Client: How does a binder cover a greasy patch ringed by arginines? My target is a bacterial PTS EIIA type-2 domain-containing protein, and I have a 64-residue minibinder.

Target: MERSGGGGAMKLSELLQPGHILLDLAETRRTGAIHRVAALLEKDEGVIQFRGFYDELLARERLEATSLGNGVAFPHARTDHVKRLVLAVGRSVEGVQFENAGEKIHFIFVIGTPRRMVTEYLALVGVMARLLRQDDVRAKLLAAKTAEEFMATLAEDPEAV

Starting binder: MSEEEREEVRREFIELIEGIPKALEVFSKDDEVSREEMEKFFRFLLPDYKDDLIELLAAIIENQ

Folding the sequences together gives this model.
Amino acid sequence: MERSGGGGAMKLSELLQPGHILLDLAETRRTGAIHRVAALLEKDEGVIQFRGFYDELLARERLEATSLGNGVAFPHARTDHVKRLVLAVGRSVEGVQFENAGEKIHFIFVIGTPRRMVTEYLALVGVMARLLRQDDVRAKLLAAKTAEEFMATLAEDPEAV
Amino acid sequence: MSEEEREEVRREFIELIEGIPKALEVFSKDDEVSREEMEKFFRFLLPDYKDDLIELLAAIIENQ
């Protein structure tokens, strides 16, 4: 399913670019941290209306925590305020306090998806959740010195390439 | 509801019902994933689609 955009595997490298990655997230509180990471997408062509997208990110996070454990959170919104899947990530070595998850979060993956892109979104989060369960992957992501190194680690998974 | 609209509702419902198990399968691929971890991932997915599933089902029932 290489290179396929329809119904097949979604490559993380197709959704990320260096400008979508913040390696030194300074915010220590949940809402500010989510805002800072989401802001990386504000000028992205796929974001039709940033304020609406951001409001829906917060609404989803307040409904139920998006952490799956291991210090990773996936704040997201199914919304037509974006016209395609968009992704940004922030890393905090010190951690961000997510009270609704009961843990400190070291990686915040902000995702936006149009409501109709069900198959593509579900494939993406399945791969991301699997990848980020791996201790060695998270250790490499914490150690990455550049956005390019960060992206290369995510691309090492066969499903991610 | 027209036949075209009815078919689209069915298609959307099937897409959701098939897509969630596929995501669970991808999540657990090549790993030993506990029942608790699978349930947590399913609970992560569910709020995104619950209302859609209810609305689509209601539309299907209404036009049977």

Consultant: The binder lays two helices across the target's L68, V118, L122 and V125, with target arginines R60, R78, R115, R130 and R133 around them. All structures and binding effects here are computed, and only experiments could confirm them.

Client: Does the first step, binder mutation F27Y, hurt or help binding?

Consultant: Neither, by prediction, so the starting design stays. Both rings rest against the target's A129 and R133 from helix 1. Tyrosine adds a backbone hydrogen bond to R133, while binder E15 loses its bond to target T119.

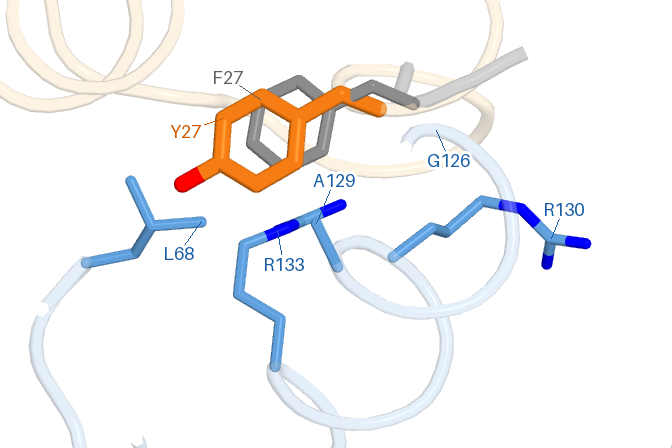
F27Y near target A129 and R133, with the old side chain gray, the new one orange and target residues blue. Only one of the repeated predictions is pictured each time, with dashes for its possible hydrogen bonds; the text follows the consensus of the predictions, so the two can differ.

Client: What verdict would you give P47H, in helix 2?

Consultant: Favourable; predicted binding goes up, and H47 is kept. Proline touches target R60, whereas histidine also reaches L63 and hydrogen bonds to E64. That reach probably outweighs the contacts lost between binder F44 and target R60, and binder L45 and target L122.

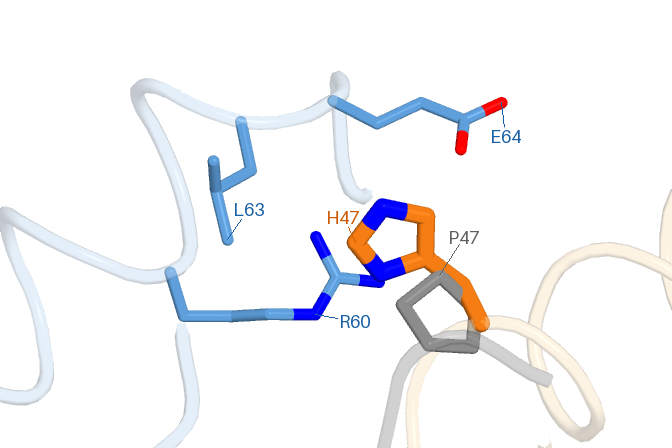
P47H beside target R60, L63 and E64.

Client: True or false: K29E would outperform the best design so far.

Consultant: False, the two are predicted to tie, so K29 stays. This loop lysine only grazes target R130, and glutamate forms a salt bridge with it. Competition from water may make that pairing worth little.

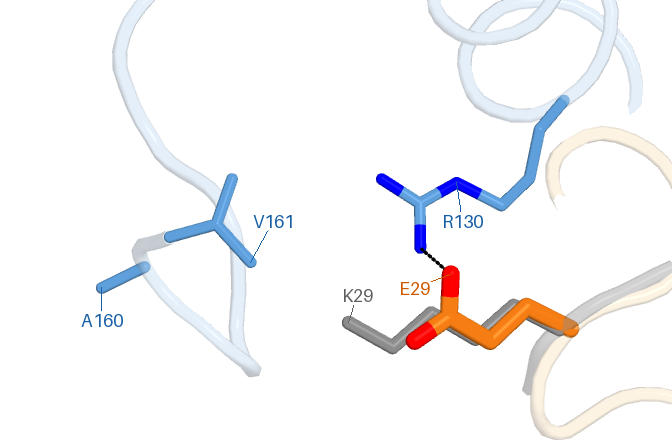
K29E near target R130, A160 and V161.

Client: Is binding diminished with F27Y, F44R and H47D together?

Consultant: Yes, greatly, in the prediction. In helix 2, arginine gives up F44's contacts with target F74 and H76, and hydrogen bonds to the backbone of T66 and S67. D47 puts a negative charge beside target E64, while Y27 keeps the existing contacts. Lost aromatic packing and repulsion are both plausible causes, but this step cannot separate them.

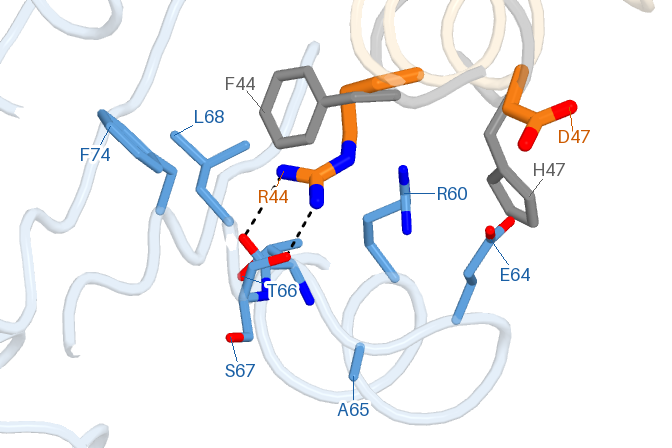
F44R and H47D among target E64, T66, S67, L68 and F74.

Client: Would F41E make a stronger or weaker binder?

Consultant: Far weaker, as modelled. From helix 2, F41 covers the target's L68, V125, G126 and A129. The glutamate variant cannot be placed reliably, so its contacts are unknown, but burying a charge on that nonpolar surface is probably costly.

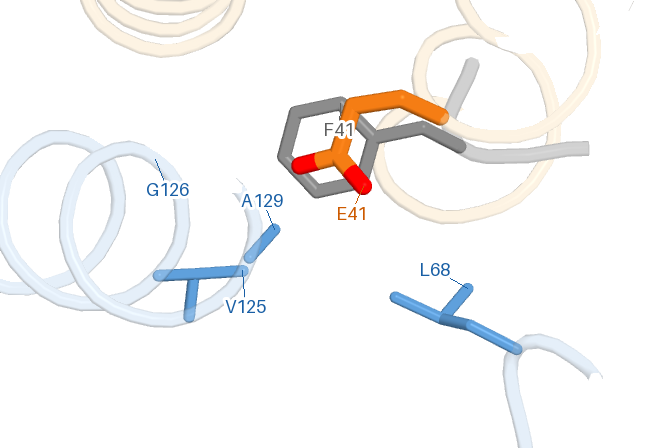
F41E with target L68, V125, G126 and A129.

Client: What is the net effect of E15Y, in helix 1?

Consultant: A net loss in predicted binding. A hydrogen bond to target T119 gives way to packing against V118, and binder H47 loses touch with target L63. The ring apparently does not repay those losses.

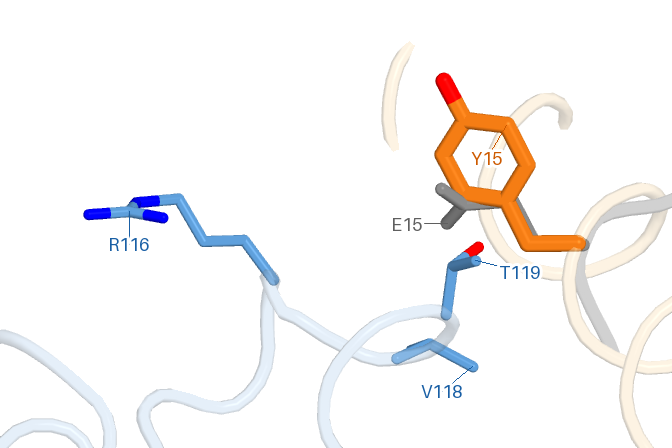
E15Y near target R116, V118 and T119.

Client: Do L16I, V26T and F27Y together hurt or help?

Consultant: They help, by prediction, and all three helix 1 mutations are carried forward. The contacts don't explain why: I16 still meets target V118, T26 meets G126, V127 and R130, and Y27 meets A129 and R133, while binder A23 slips off target L122. F27Y alone ties in the starting design, and no single mutation can take the credit.

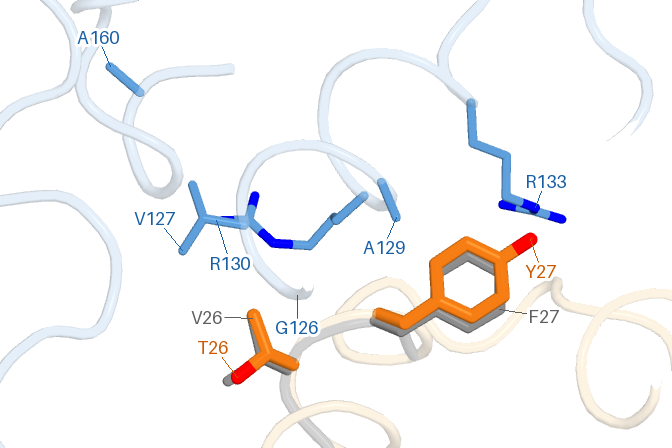
V26T and F27Y beside target G126, V127, A129, R130 and R133.

Client: What is your verdict on I20A, Y27F and K40R?

Consultant: Strongly unfavourable; computed binding falls. In helix 1, alanine scarcely reaches target L122, which I20 covers. F27 keeps the ring's contacts, and R40 in helix 2 adds bonds to target E103 and the S67 backbone. Binder F41 also loses target G126. Lost nonpolar packing is my suspect, though I20A is not isolated.

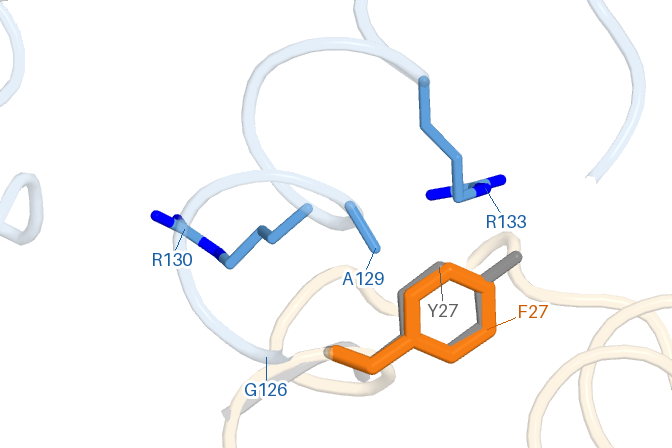
Y27F near target G126, A129, R130 and R133.

Client: True or false: L45D would beat the best design so far.

Consultant: False, it is expected to underperform. L45, in helix 2, only brushes target L122 and V125. Aspartate sits against L122, and binder D48 loses a hydrogen bond to target Y121. Even the margin of the greasy patch seems a poor home for this charge.

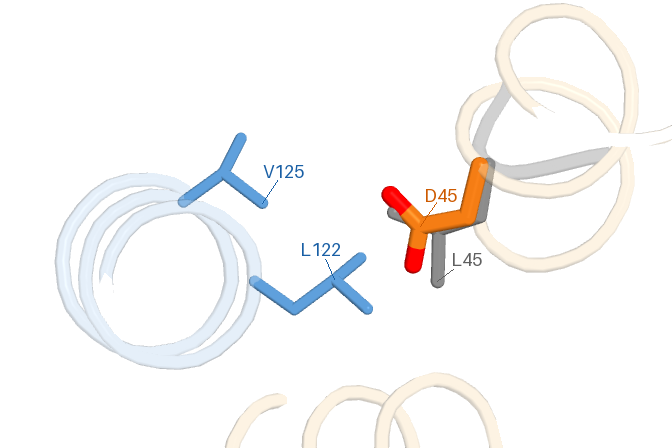
L45D beside target L122 and V125.

Client: Is binding diminished with A23Q, V33I and Y49F?

Consultant: Yes, predicted binding drops. Q23 gains contact with target L122, I33 stays on R133, and F49 keeps tyrosine's partners R78, V118, Y121 and L122. Despite new polar contacts elsewhere, binder I20 leaves target L122, and binder T26 leaves G126 and V127. Perhaps glutamine nudges helix 1 away, but any of the three could contribute.

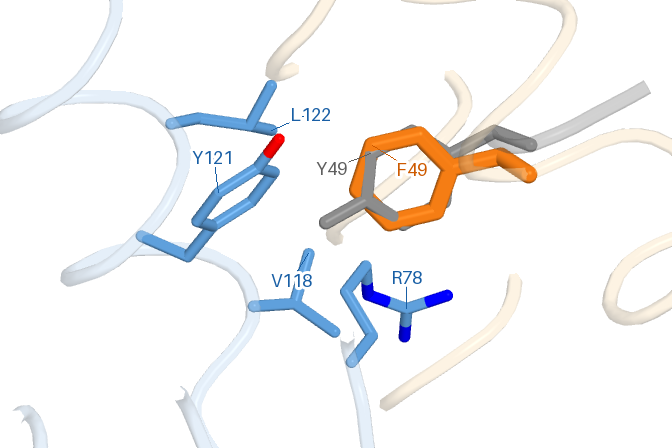
Y49F among target R78, V118, Y121 and L122.

Client: Stronger or weaker with E15F, I16Y and D48L?

Consultant: Much weaker, as computed. The new helix 1 rings spread around target V118, but in helix 2, leucine forfeits D48's salt bridge to target R60 and its hydrogen bonds to H76, Y121 and R78. Binder I20, K40 and F44 also lose contacts. The broken polar network may be responsible, though the rings could share the blame.

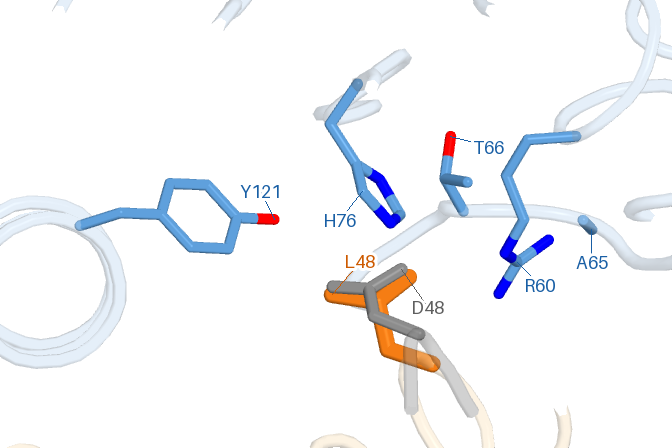
D48L near target R60, T66, H76 and Y121, with the old binder laid onto the new pose.

Client: What net effect does I16R have?

Consultant: A predicted loss. Arginine still touches target V118 but brings its positive charge close to R78. Repulsion likely outweighs the hydrogen bonds that binder Y27 and H47 gain.

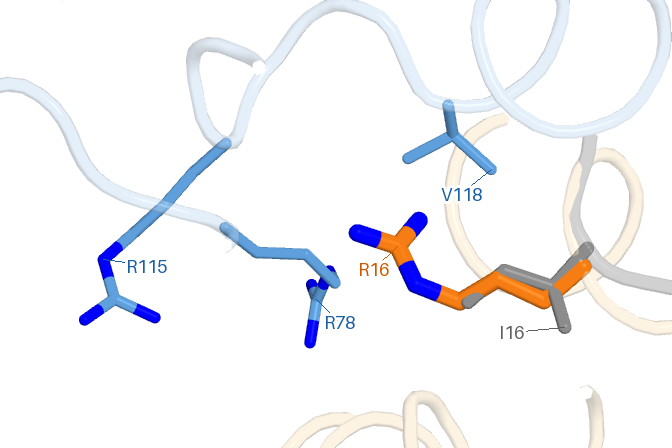
I16R near target R78, R115 and V118.

Client: Do E32P, K40R and D51E hurt or help?

Consultant: Neither, as modelled, so none is kept. P32 retains the loop's backbone hydrogen bond to target R133, and position 51 in helix 2 makes no lasting contact either way. R40 stays on target L68 and bonds to its backbone, while binder H47 loses its bond to target E64.

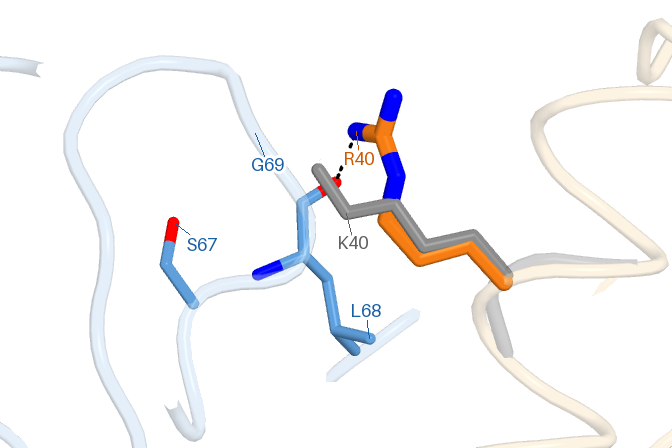
K40R beside target S67, L68 and G69.

Client: And your verdict on E32P alone?

Consultant: Neutral; predicted binding is flat, and E32 stays. The bond to target R133 involves backbone and survives the swap, which may be why the side chain matters little.

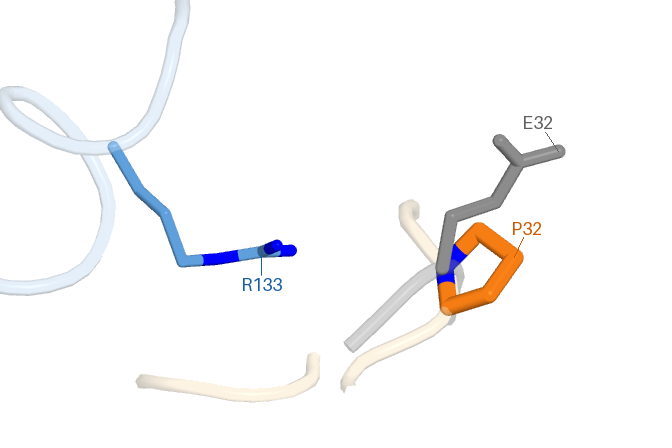
E32P beside target R133.

Client: True or false: D48I would outperform the best design so far.

Consultant: False, it is predicted to fall far short. Isoleucine touches target H76 and makes a backbone hydrogen bond to R60, but aspartate's salt bridge and its bonds to H76, Y121 and R78 vanish. Binder F44 and H47 lose packing too. As a lone mutation, it suggests that this polar pocket needs the carboxylate.

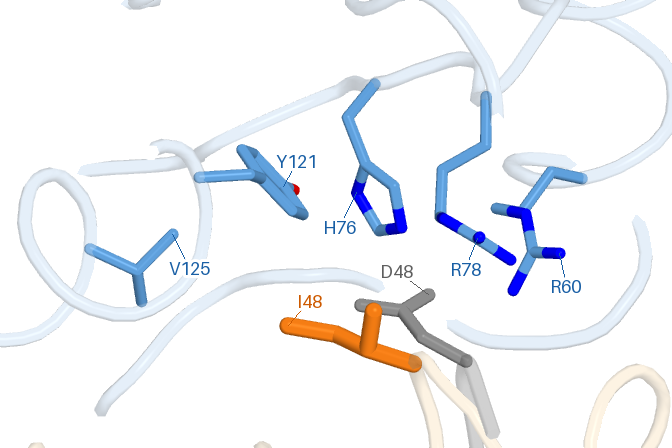
D48I among target R60, H76, R78 and Y121.

Client: Is binding diminished with E15R, K29R and H47P?

Consultant: No, it is about level in the prediction, and none is kept. R15 still touches target V118, R29 sits near the like charge of R130, and proline loses histidine's bond to E64 while touching R60, L63 and E64. New contacts from binder A23, Y27 and F44 may offset the costs, which include losing target Y121.

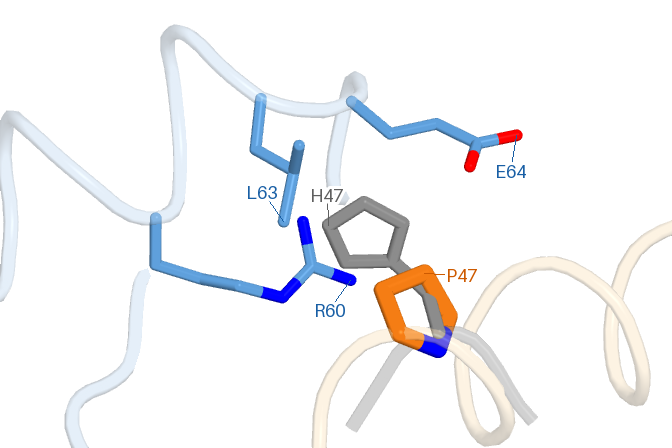
H47P with target R60, L63 and E64.

Client: What is the net effect of V33L, K40E and H47P?

Consultant: A net loss in computed binding. L33 stays on target R133 and E40 on L68, but proline loses L63 and the bond to E64. Despite gains elsewhere, binder F41 leaves target G126, and binder D48 and Y49 leave Y121. H47P also appears in the preceding tie, so V33L or K40E may contribute.

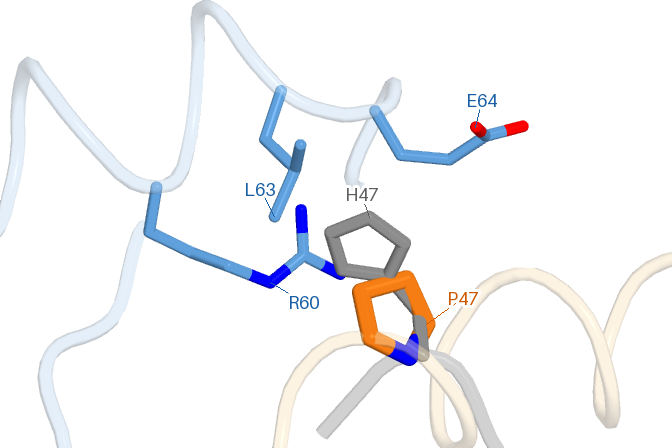
H47P near target R60, L63 and E64.

Client: Which design is best overall?

Consultant: The one carrying L16I, V26T, F27Y and P47H, predicted to bind far better than the start, with a confidently modelled interface.

Final binder: MSEEEREEVRREFIEIIEGIPKALETYSKDDEVSREEMEKFFRFLLHDYKDDLIELLAAIIENQ

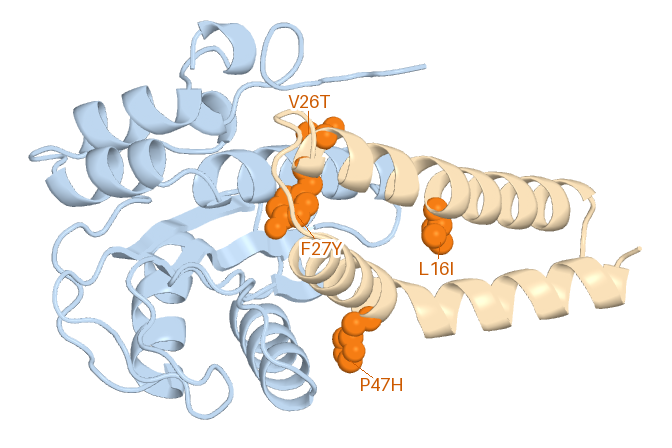
The final complex, with the target pale blue, the binder pale orange and side chains that differ from the start as orange spheres.

Client: So what does this target want from a binder?

Consultant: The predictions favour a nonpolar centre with specific polar partners around it. Single mutations point most clearly to the binder's F41, a ring covering target L68 and V125, and D48, a carboxylate engaging target R60, H76 and Y121. Combined mutations suggest keeping binder F44 aromatic and I20 bulky and nonpolar. Histidine is favoured over proline at 47, though context matters, and I16, T26 and Y27 are favoured as a set. In the final model, binder Y49 lies against target V118, Y121 and L122, while binder E37 and D52 pair with the rim arginines.

The predictions disfavour acids at binder positions 41 and 45, an aliphatic side chain at 48, arginine at 16 and tyrosine at 15. Loop positions 29 and 32 tolerate the changes tried, and an extra salt bridge at the rim need not improve predicted binding.